Interviewer: The target is 6-carboxy-5,6,7,8-tetrahydropterin synthase from Streptosporangiaceae, with this sequence: MPVRGERTTRVFTTVFTRQFCASHQVPYLPGELAQLHGHTWRVSLTVAGPSLDAHGLLVDEAAFAASMGGFISTRLDHSTMVGAGDPFTPILDAHGKKLFVFGSDYDGAAWPTSQALALMLAHHGHGWLAAASDRKDVLLASVTVHTTEDVTATWHNPTLLPALTFTR

The starting design is an 80-residue minibinder: MSEREEVVEEVVDLILDGEFDEAIDVAEDAIEEAETDDDEEFYEIVLLFTKTGQSFGPNSKKIRRETADRIRDYLEEAEA

Folding the sequences together gives this model.
């Protein structure tokens, strides 16, 4: 039986990095965020674990990259990311635009902010790891989303970041 | 019903109602009260799944179900 806590120190990481182009809008925010606009999005998904498998890997890197890359290319690249509550969403849909709809296609967040994109990618990557691996100790540690500006948004797995723990 | 089953059902019921903070409290209490290292580890993994699901969207009914199902599946794995 594994020893509690001491056996979950994660000394290895693997980072998957992809780029895609998409537009989005968050119409309730002030200024330019309310406008429909586009970015080249750069995303990094970090898998972490305490040990390597029999092939010397944390995860089947080719399979992980194919799953995440396939999801991004199929659902996000050259799309418009909108909220289900956005009045433009039914208009864009009626005109056959490629959409990814927060509050519908992913309902963990209602609007396509950079933080919500990081969260949605974290949910997808977590789901893949859960389905593809028997290893409970290999987890998605973070997802970072960069836009074309100097701003990033990062989701951190709360079980791996004691320094961000709040008094409950 | 086993002690693990009782804790898991309470955690799952809270998660399905969207009460992740209370579910975390139940899992944390079970960790503290665990009589064996094996039970402590079991509840730590339940806590891990609960916190992870909360981070993805505690207001999503789909995420609540996925989280609850993952925890129930883990109980079956651990009892097998």
């Amino acid at each position: 039986m594994p020893v509690r806590g001491e056996r979950t120190t994660r000394v290895f990481t693997t980072v998957f990095t992809r780029q895609f182009c998409a537009s989005h809008q968050v119409p309730y925010l002030p200024g330019e965020l309310a406008q429909l606009h586009g970015h080249t999005w750069r995303v990094s998904l970090t898998v972490a674990g305490p040990s390597l498998d029999a092939h010397g890997l944390l995860v089947d890197e080719a399979a992980f990259a194919a799953s995440m890359g396939g999801f991004i290319s199929t659902r996000l690249d050259h799309s418009t990311m909108v909220g289900a509550g956005d009045p433009f969403t039914p208009i864009l849909d009626a005109h056959g635009k490629k959409l990814f709809v927060f509050g519908s296609d992913y309902d963990g967040a209602a609007w396509p902010t950079s933080q919500a994109l990081a969260l949605m990618l974290a949910h997808h990557g977590h789901g893949w790891l859960a389905a593809a691996s028997d290893r409970k100790d290999v987890l998605l540690a973070s997802v970072t989303v960069h836009t074309t500006e100097d701003v990033t948004a990062t989701w951190h797995n709360p079980t791996l970041l004691p320094a961000l723990t709040f008094t409950r | 019903m086993s002690e693990r089953e009782e804790v898991v059902e309470e955690v799952v019921d809270l998660i399905l109602d969207g009460e992740f903070d209370e579910a975390i409290d139940v899992a944390e209490d079970a960790i503290e009260e665990a009589e064996t290292d094996d039970d402590e580890e079991f509840y730590e993994i339940v806590l891990l799944f609960t916190k992870t699901g909360q981070s993805f969207g505690p207001n999503s009914k789909k995420i609540r179900r996925e989280t609850a199902d993952r925890i129930r599946d883990y109980l079956e794995e651990a009892e097998a």

Where does it sit?

Designer: Its third and fourth helices lie against a target helix bearing His123 and His126, flanked by the target's Tyr106, Asp107, Lys136 and the stretch from Trp155 to Thr159. Every structure and binding outcome here is computed rather than measured.

Interviewer: What is your best estimate for the binder mutations Phe56→His + Glu66→Gln: is binding strengthened, weakened or preserved?

Designer: Weakened, by this estimate. Phe56, on the third helix, nestles among the target's Ala122, His123, His126 and Trp155, while Glu66, on the fourth, hydrogen-bonds to His123. The candidate cannot be placed reliably, and neither mutation can be blamed separately.

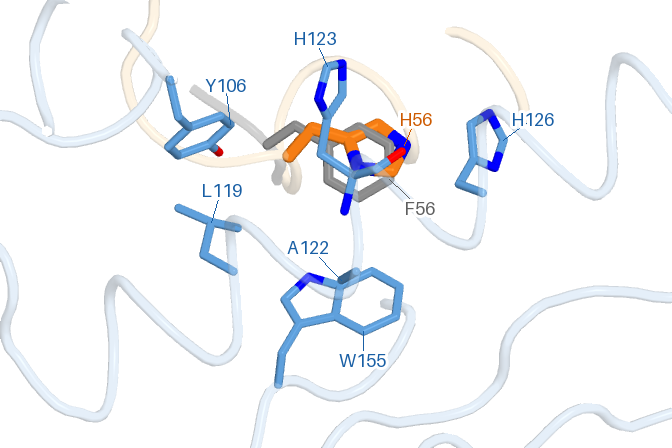
Phe56→His overlaid on the earlier pose, with the old side chain gray, the new one orange, and target residues including His123 and Trp155 blue. Only one of the repeated predictions is pictured each time, with dashes for its possible hydrogen bonds; the text counts only contacts that most of the models share.

Interviewer: Would Asp25→Asn bind better or worse than the best design so far?

Designer: Neither; it is predicted to be about the same. Neither side chain at this second-helix position steadily touches the target. The starting design stays.

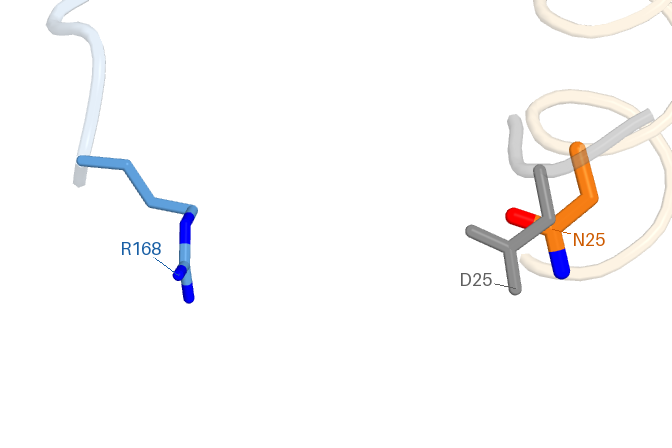
Asp25→Asn with target Arg168.

Interviewer: How does Thr52→Ile alter the interaction?

Designer: The modelled interaction is greatly enhanced, making this the best design so far. On the third helix, threonine meets target His126; isoleucine also reaches Asn157 and Thr159. Replacing a hydroxyl with hydrocarbon probably suits this patch.

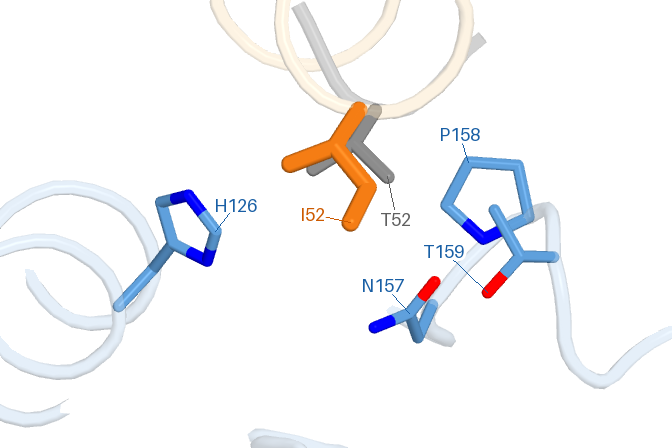
Thr52→Ile with target His126, Asn157 and Thr159.

Interviewer: What do you estimate Gly57→Ser does to binding?

Designer: Weakens it, by this estimate, so glycine stays. This loop residue only grazes target Gly108, whereas serine hydrogen-bonds to its backbone. However, the backbone of binder Phe56 loses its hydrogen bond to target Tyr106, possibly a poor trade.

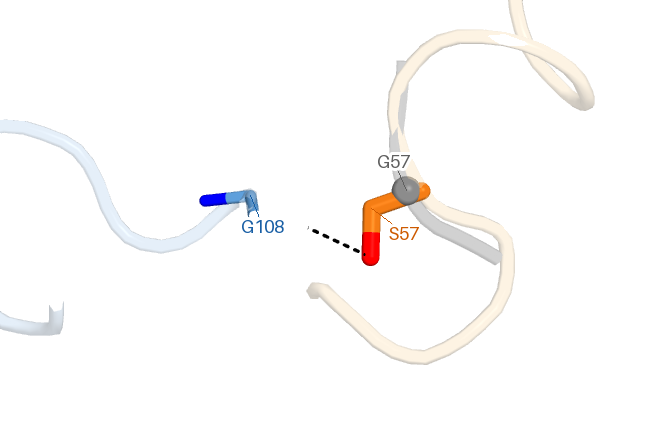
Gly57→Ser with target Gly108.

Interviewer: Would Leu48→Gln + Lys51→Leu bind better or worse?

Designer: Better, in the prediction, and both third-helix mutations carry forward. Glutamine keeps the old contacts with target Leu139 and Thr159. Leu51 retains target Thr159 and adds Pro158, which binder Ile52 now touches too. Nonpolar contact with the proline ring may help, but neither mutation is isolated.

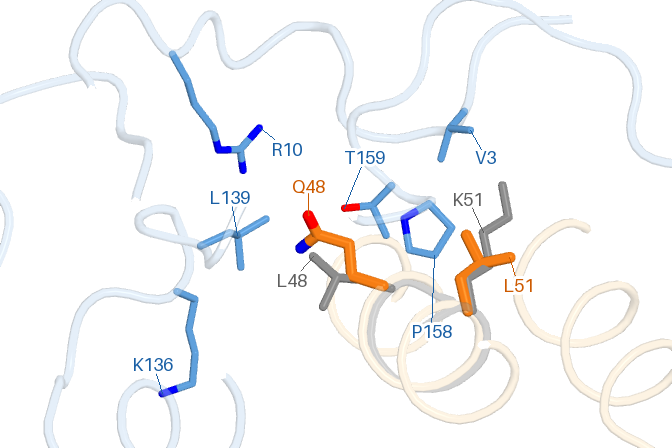
Leu48→Gln + Lys51→Leu with target Leu139, Pro158 and Thr159.

Interviewer: Tell me how Phe56→Leu + Ser60→Asp changes the interaction.

Designer: It is predicted to be greatly diminished, and the pair is dropped. No dependable placement emerges. Ser60, in the binder's loop, normally hydrogen-bonds to target Asp107, so aspartate might bring like charges together. Losing the aromatic ring could also matter.

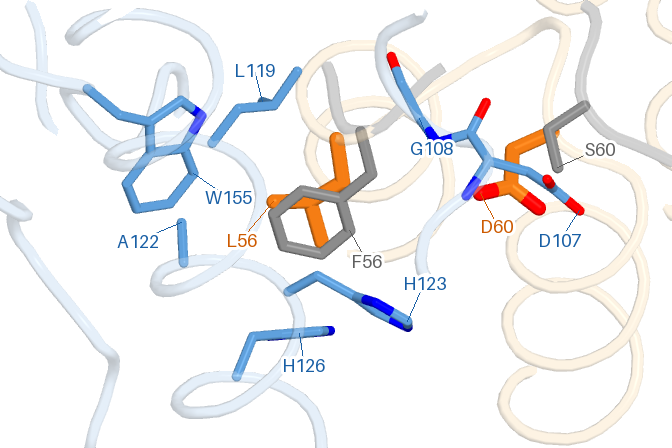
Phe56→Leu + Ser60→Asp with target Asp107, His123 and Trp155.

Interviewer: Does Phe56→Leu alone strengthen, weaken or preserve binding?

Designer: Preserves it, by this estimate, though phenylalanine stays. Leucine loses target Leu119 but keeps the pocket's other contacts. That points to Ser60→Asp, alone or in combination, as the previous candidate's problem.

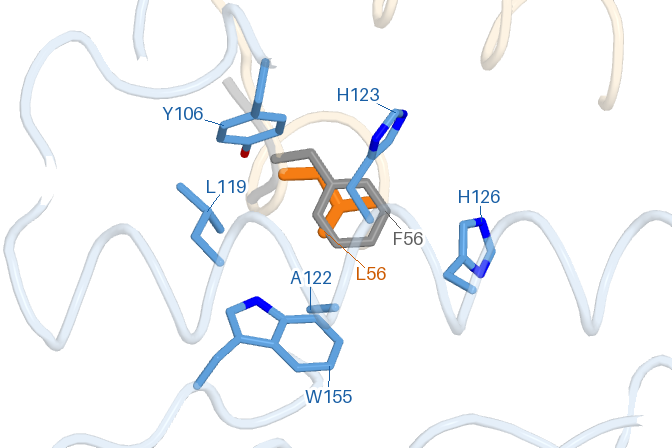
Phe56→Leu with target Leu119, His123, His126 and Trp155.

Interviewer: Is Ser60→Thr better or worse than the best design so far?

Designer: Worse, as modelled, so serine remains. Threonine merely brushes target Asp107, without the hydrogen bond, and binder Phe56 loses its backbone bond to target Tyr106. The extra methyl group may fit this loop poorly.

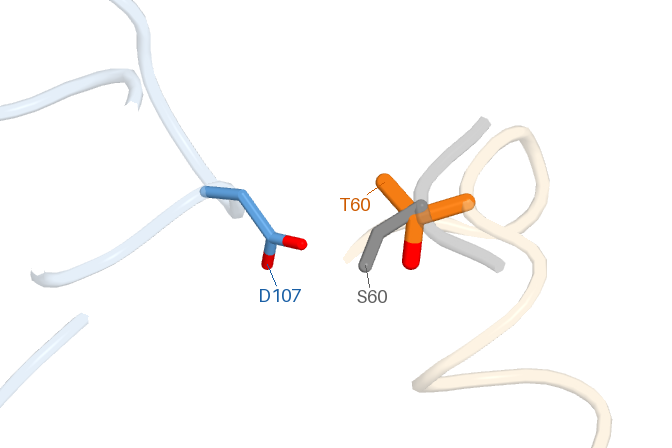
Ser60→Thr with target Asp107.

Interviewer: How does Phe56→Asn affect the interaction?

Designer: The computed interaction is sharply diminished, and the mutation is discarded. The binder finds no convincing position. A small polar amide is probably a poor substitute for the hydrophobic surface against target Ala122 and Trp155.

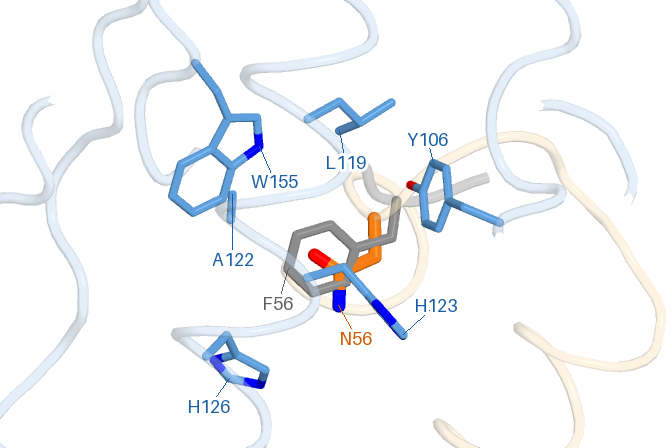
Phe56→Asn overlaid on the earlier pose, with target Ala122, His126 and Trp155.

Interviewer: What is your estimate for Ile31→Val + Ile52→Val?

Designer: Predicted binding strengthens, and both are kept. Position 31, on the second helix, lets go of target Arg4. Val52 keeps target His126 and Pro158 but loses Asn157 and Thr159. These losses don't explain the gain, and neither mutation can take sole credit.

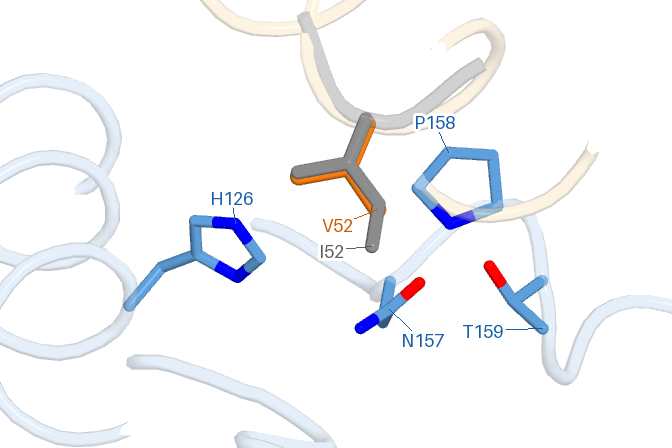
Ile52→Val with target His126, Asn157, Pro158 and Thr159.

Interviewer: Would Glu44→Asp + Ile63→Lys bind better or worse?

Designer: Far worse, the prediction says, so neither is kept. On the third helix, Asp44 forms a salt bridge with target Arg7, where glutamate has no steady partner. On the fourth, Lys63 keeps target Tyr106 and adds His123 and a salt bridge to Asp107. Meanwhile, binder Ser60 loses its packing against Asp107, and binder Val52 leaves target Pro158. The new charge pairs may not repay the disturbed fit.

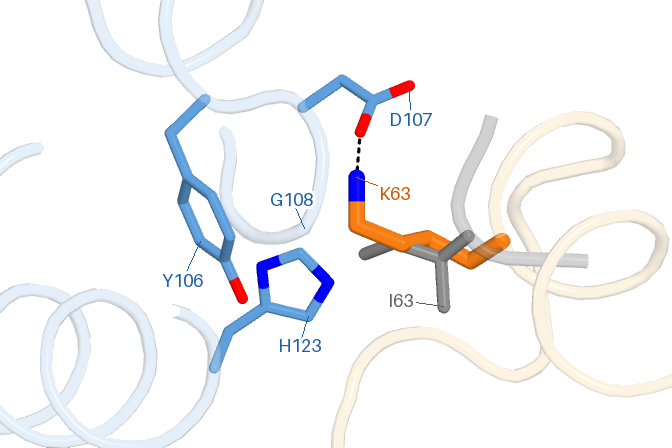
Ile63→Lys with target Tyr106, Asp107 and His123.

Interviewer: What does Val52→Pro do to the interaction?

Designer: It enhances the predicted interaction, giving a new best design so far. Proline keeps target His126 but loses Pro158, so contacts don't explain the gain. Proline often disrupts helices, but here its constrained backbone might favor a useful local shape.

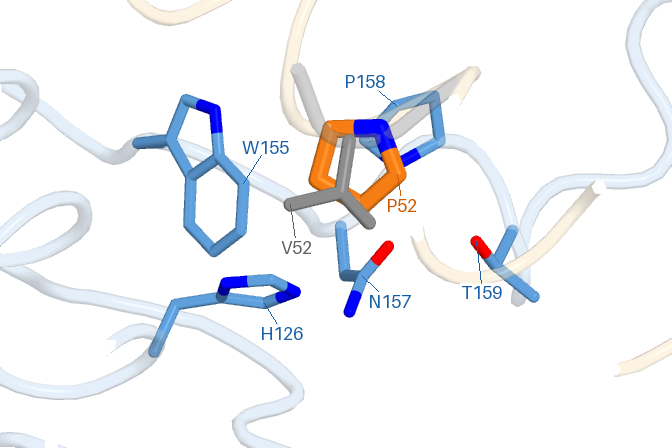
Val52→Pro with target His126, Trp155 and Pro158.

Interviewer: Does Glu44→His strengthen, weaken or preserve binding?

Designer: Preserves it, by this estimate. Histidine rests against target Arg7, whereas glutamate has no lasting contact. That apparently adds little, and glutamate stays.

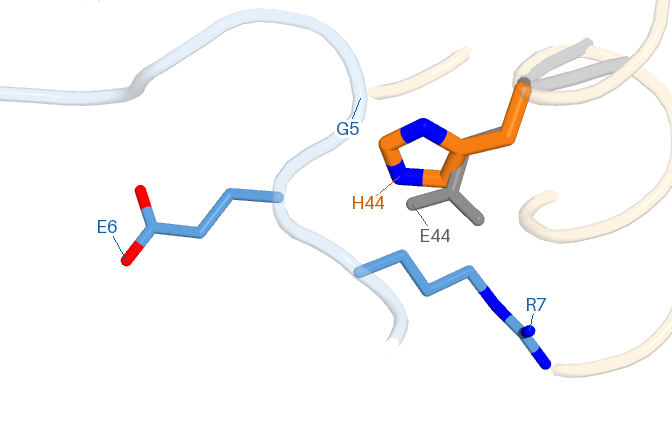
Glu44→His with target Gly5, Glu6 and Arg7.

Interviewer: Would Ser55→His fare better or worse?

Designer: Far worse, as computed, so serine is retained. From the third helix, it hydrogen-bonds to target Trp155. With histidine the binder's placement becomes uncertain, perhaps because the ring needs too much room.

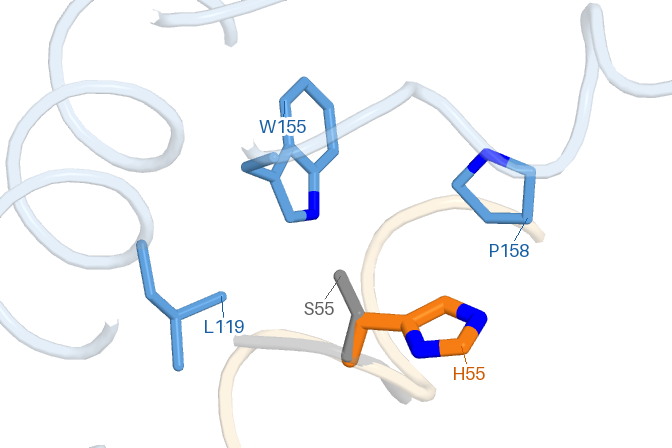
Ser55→His with target Leu119, Trp155 and Pro158.

Interviewer: How does Gly57→Asn + Arg70→Gln alter the interaction?

Designer: The modelled interaction is greatly diminished, and both are dropped. Asn57 gains a hydrogen bond to the backbone of target Asp107. Gln70, on the fourth helix, keeps target Ala130 and gains a hydrogen bond to His126. Yet binder Phe56 loses its backbone bond to target Tyr106, as with Gly57→Ser. That suggests the loop needs glycine, although Gln70 may share the blame.

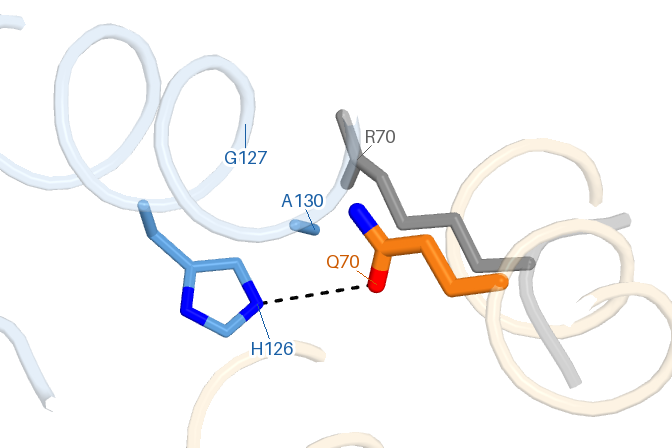
Arg70→Gln with target His126, Gly127 and Ala130.

Interviewer: Could you estimate the effect of Pro52→Ala?

Designer: It weakens predicted binding, so proline stays. Alanine still touches target His126, but the binder shifts: its Gln48 loses a hydrogen bond to the backbone of target Lys136, and its Leu51 leaves target Pro158. Proline may help position these neighbors.

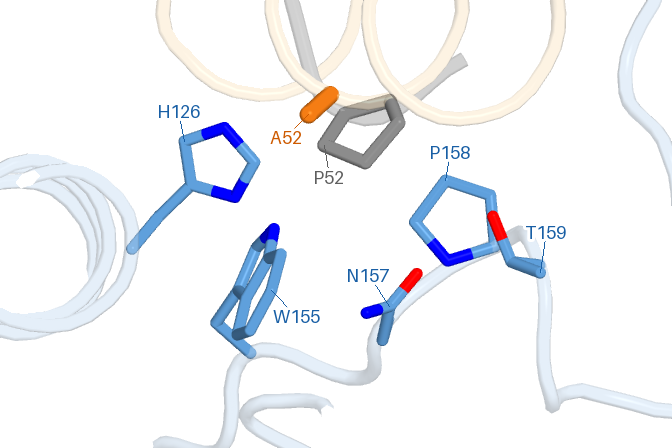
Pro52→Ala with target His126, Trp155 and Pro158.

Interviewer: On the best design so far, would Phe56→Leu now bind better or worse?

Designer: Far worse, in this prediction, and phenylalanine remains. Its ring contacts target Ala122, His123, His126 and Trp155, while leucine yields no trustworthy arrangement. Since the earlier neutral result, only binder positions 31 and 52 have changed, so those changes may make the ring more important.

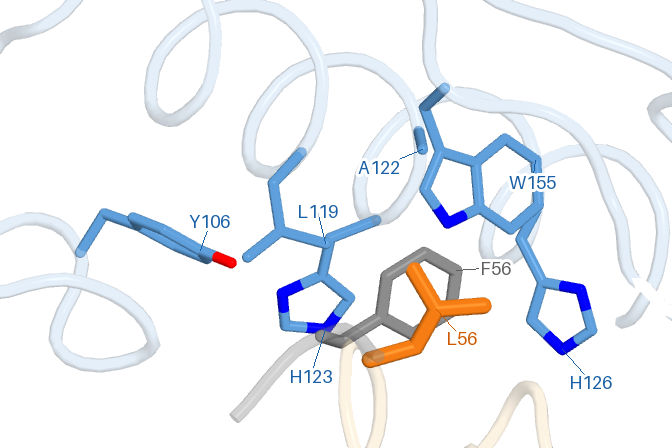
Phe56→Leu with target Ala122, His123, His126 and Trp155.

Interviewer: Which design is best overall?

Designer: The one carrying Ile31→Val + Leu48→Gln + Lys51→Leu + Thr52→Pro. It is predicted to bind far better than the start, with a confidently modelled interface.

Its sequence is: MSEREEVVEEVVDLILDGEFDEAIDVAEDAVEEAETDDDEEFYEIVLQFTLPGQSFGPNSKKIRRETADRIRDYLEEAEA

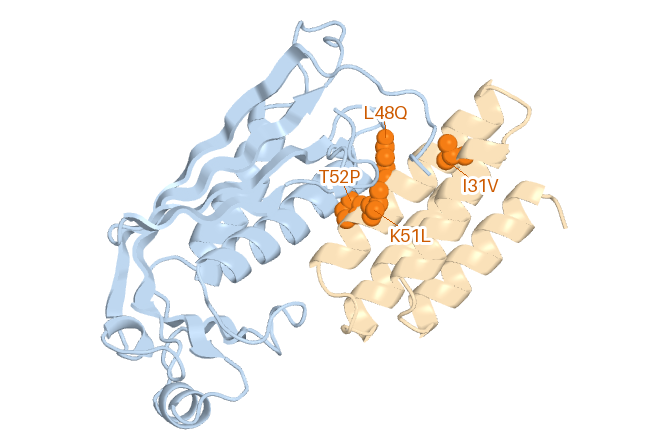
The final complex, with the target pale blue, the binder pale orange, and side chains that differ from the start as orange spheres.

Interviewer: What does this target want from a binder?

Designer: The predictions favor Phe56 in the pocket formed by target Ala122, His123, His126 and Trp155, with its backbone bonded to target Tyr106. At binder position 52 they favor a nonpolar residue against His126, with proline doing best. Nearby they prefer small residues: Ser55 bonding to target Trp155, Ser60 to target Asp107, and glycine at 57.

Gln48 and Leu51 are favored as a pair, reaching target Lys136 and Pro158 respectively. On the binder's fourth helix, Glu66 meets target His123, Arg70 meets target Ala130, and Tyr74 and Glu77 meet target Lys136, though no candidate isolates their contributions.

The predictions discourage polar replacements at 56, larger side chains at 55, 57 and 60, and new hydrogen bonds or salt bridges that cost existing contacts. They also warn that a mutation tolerated in one design can be costly once other positions change.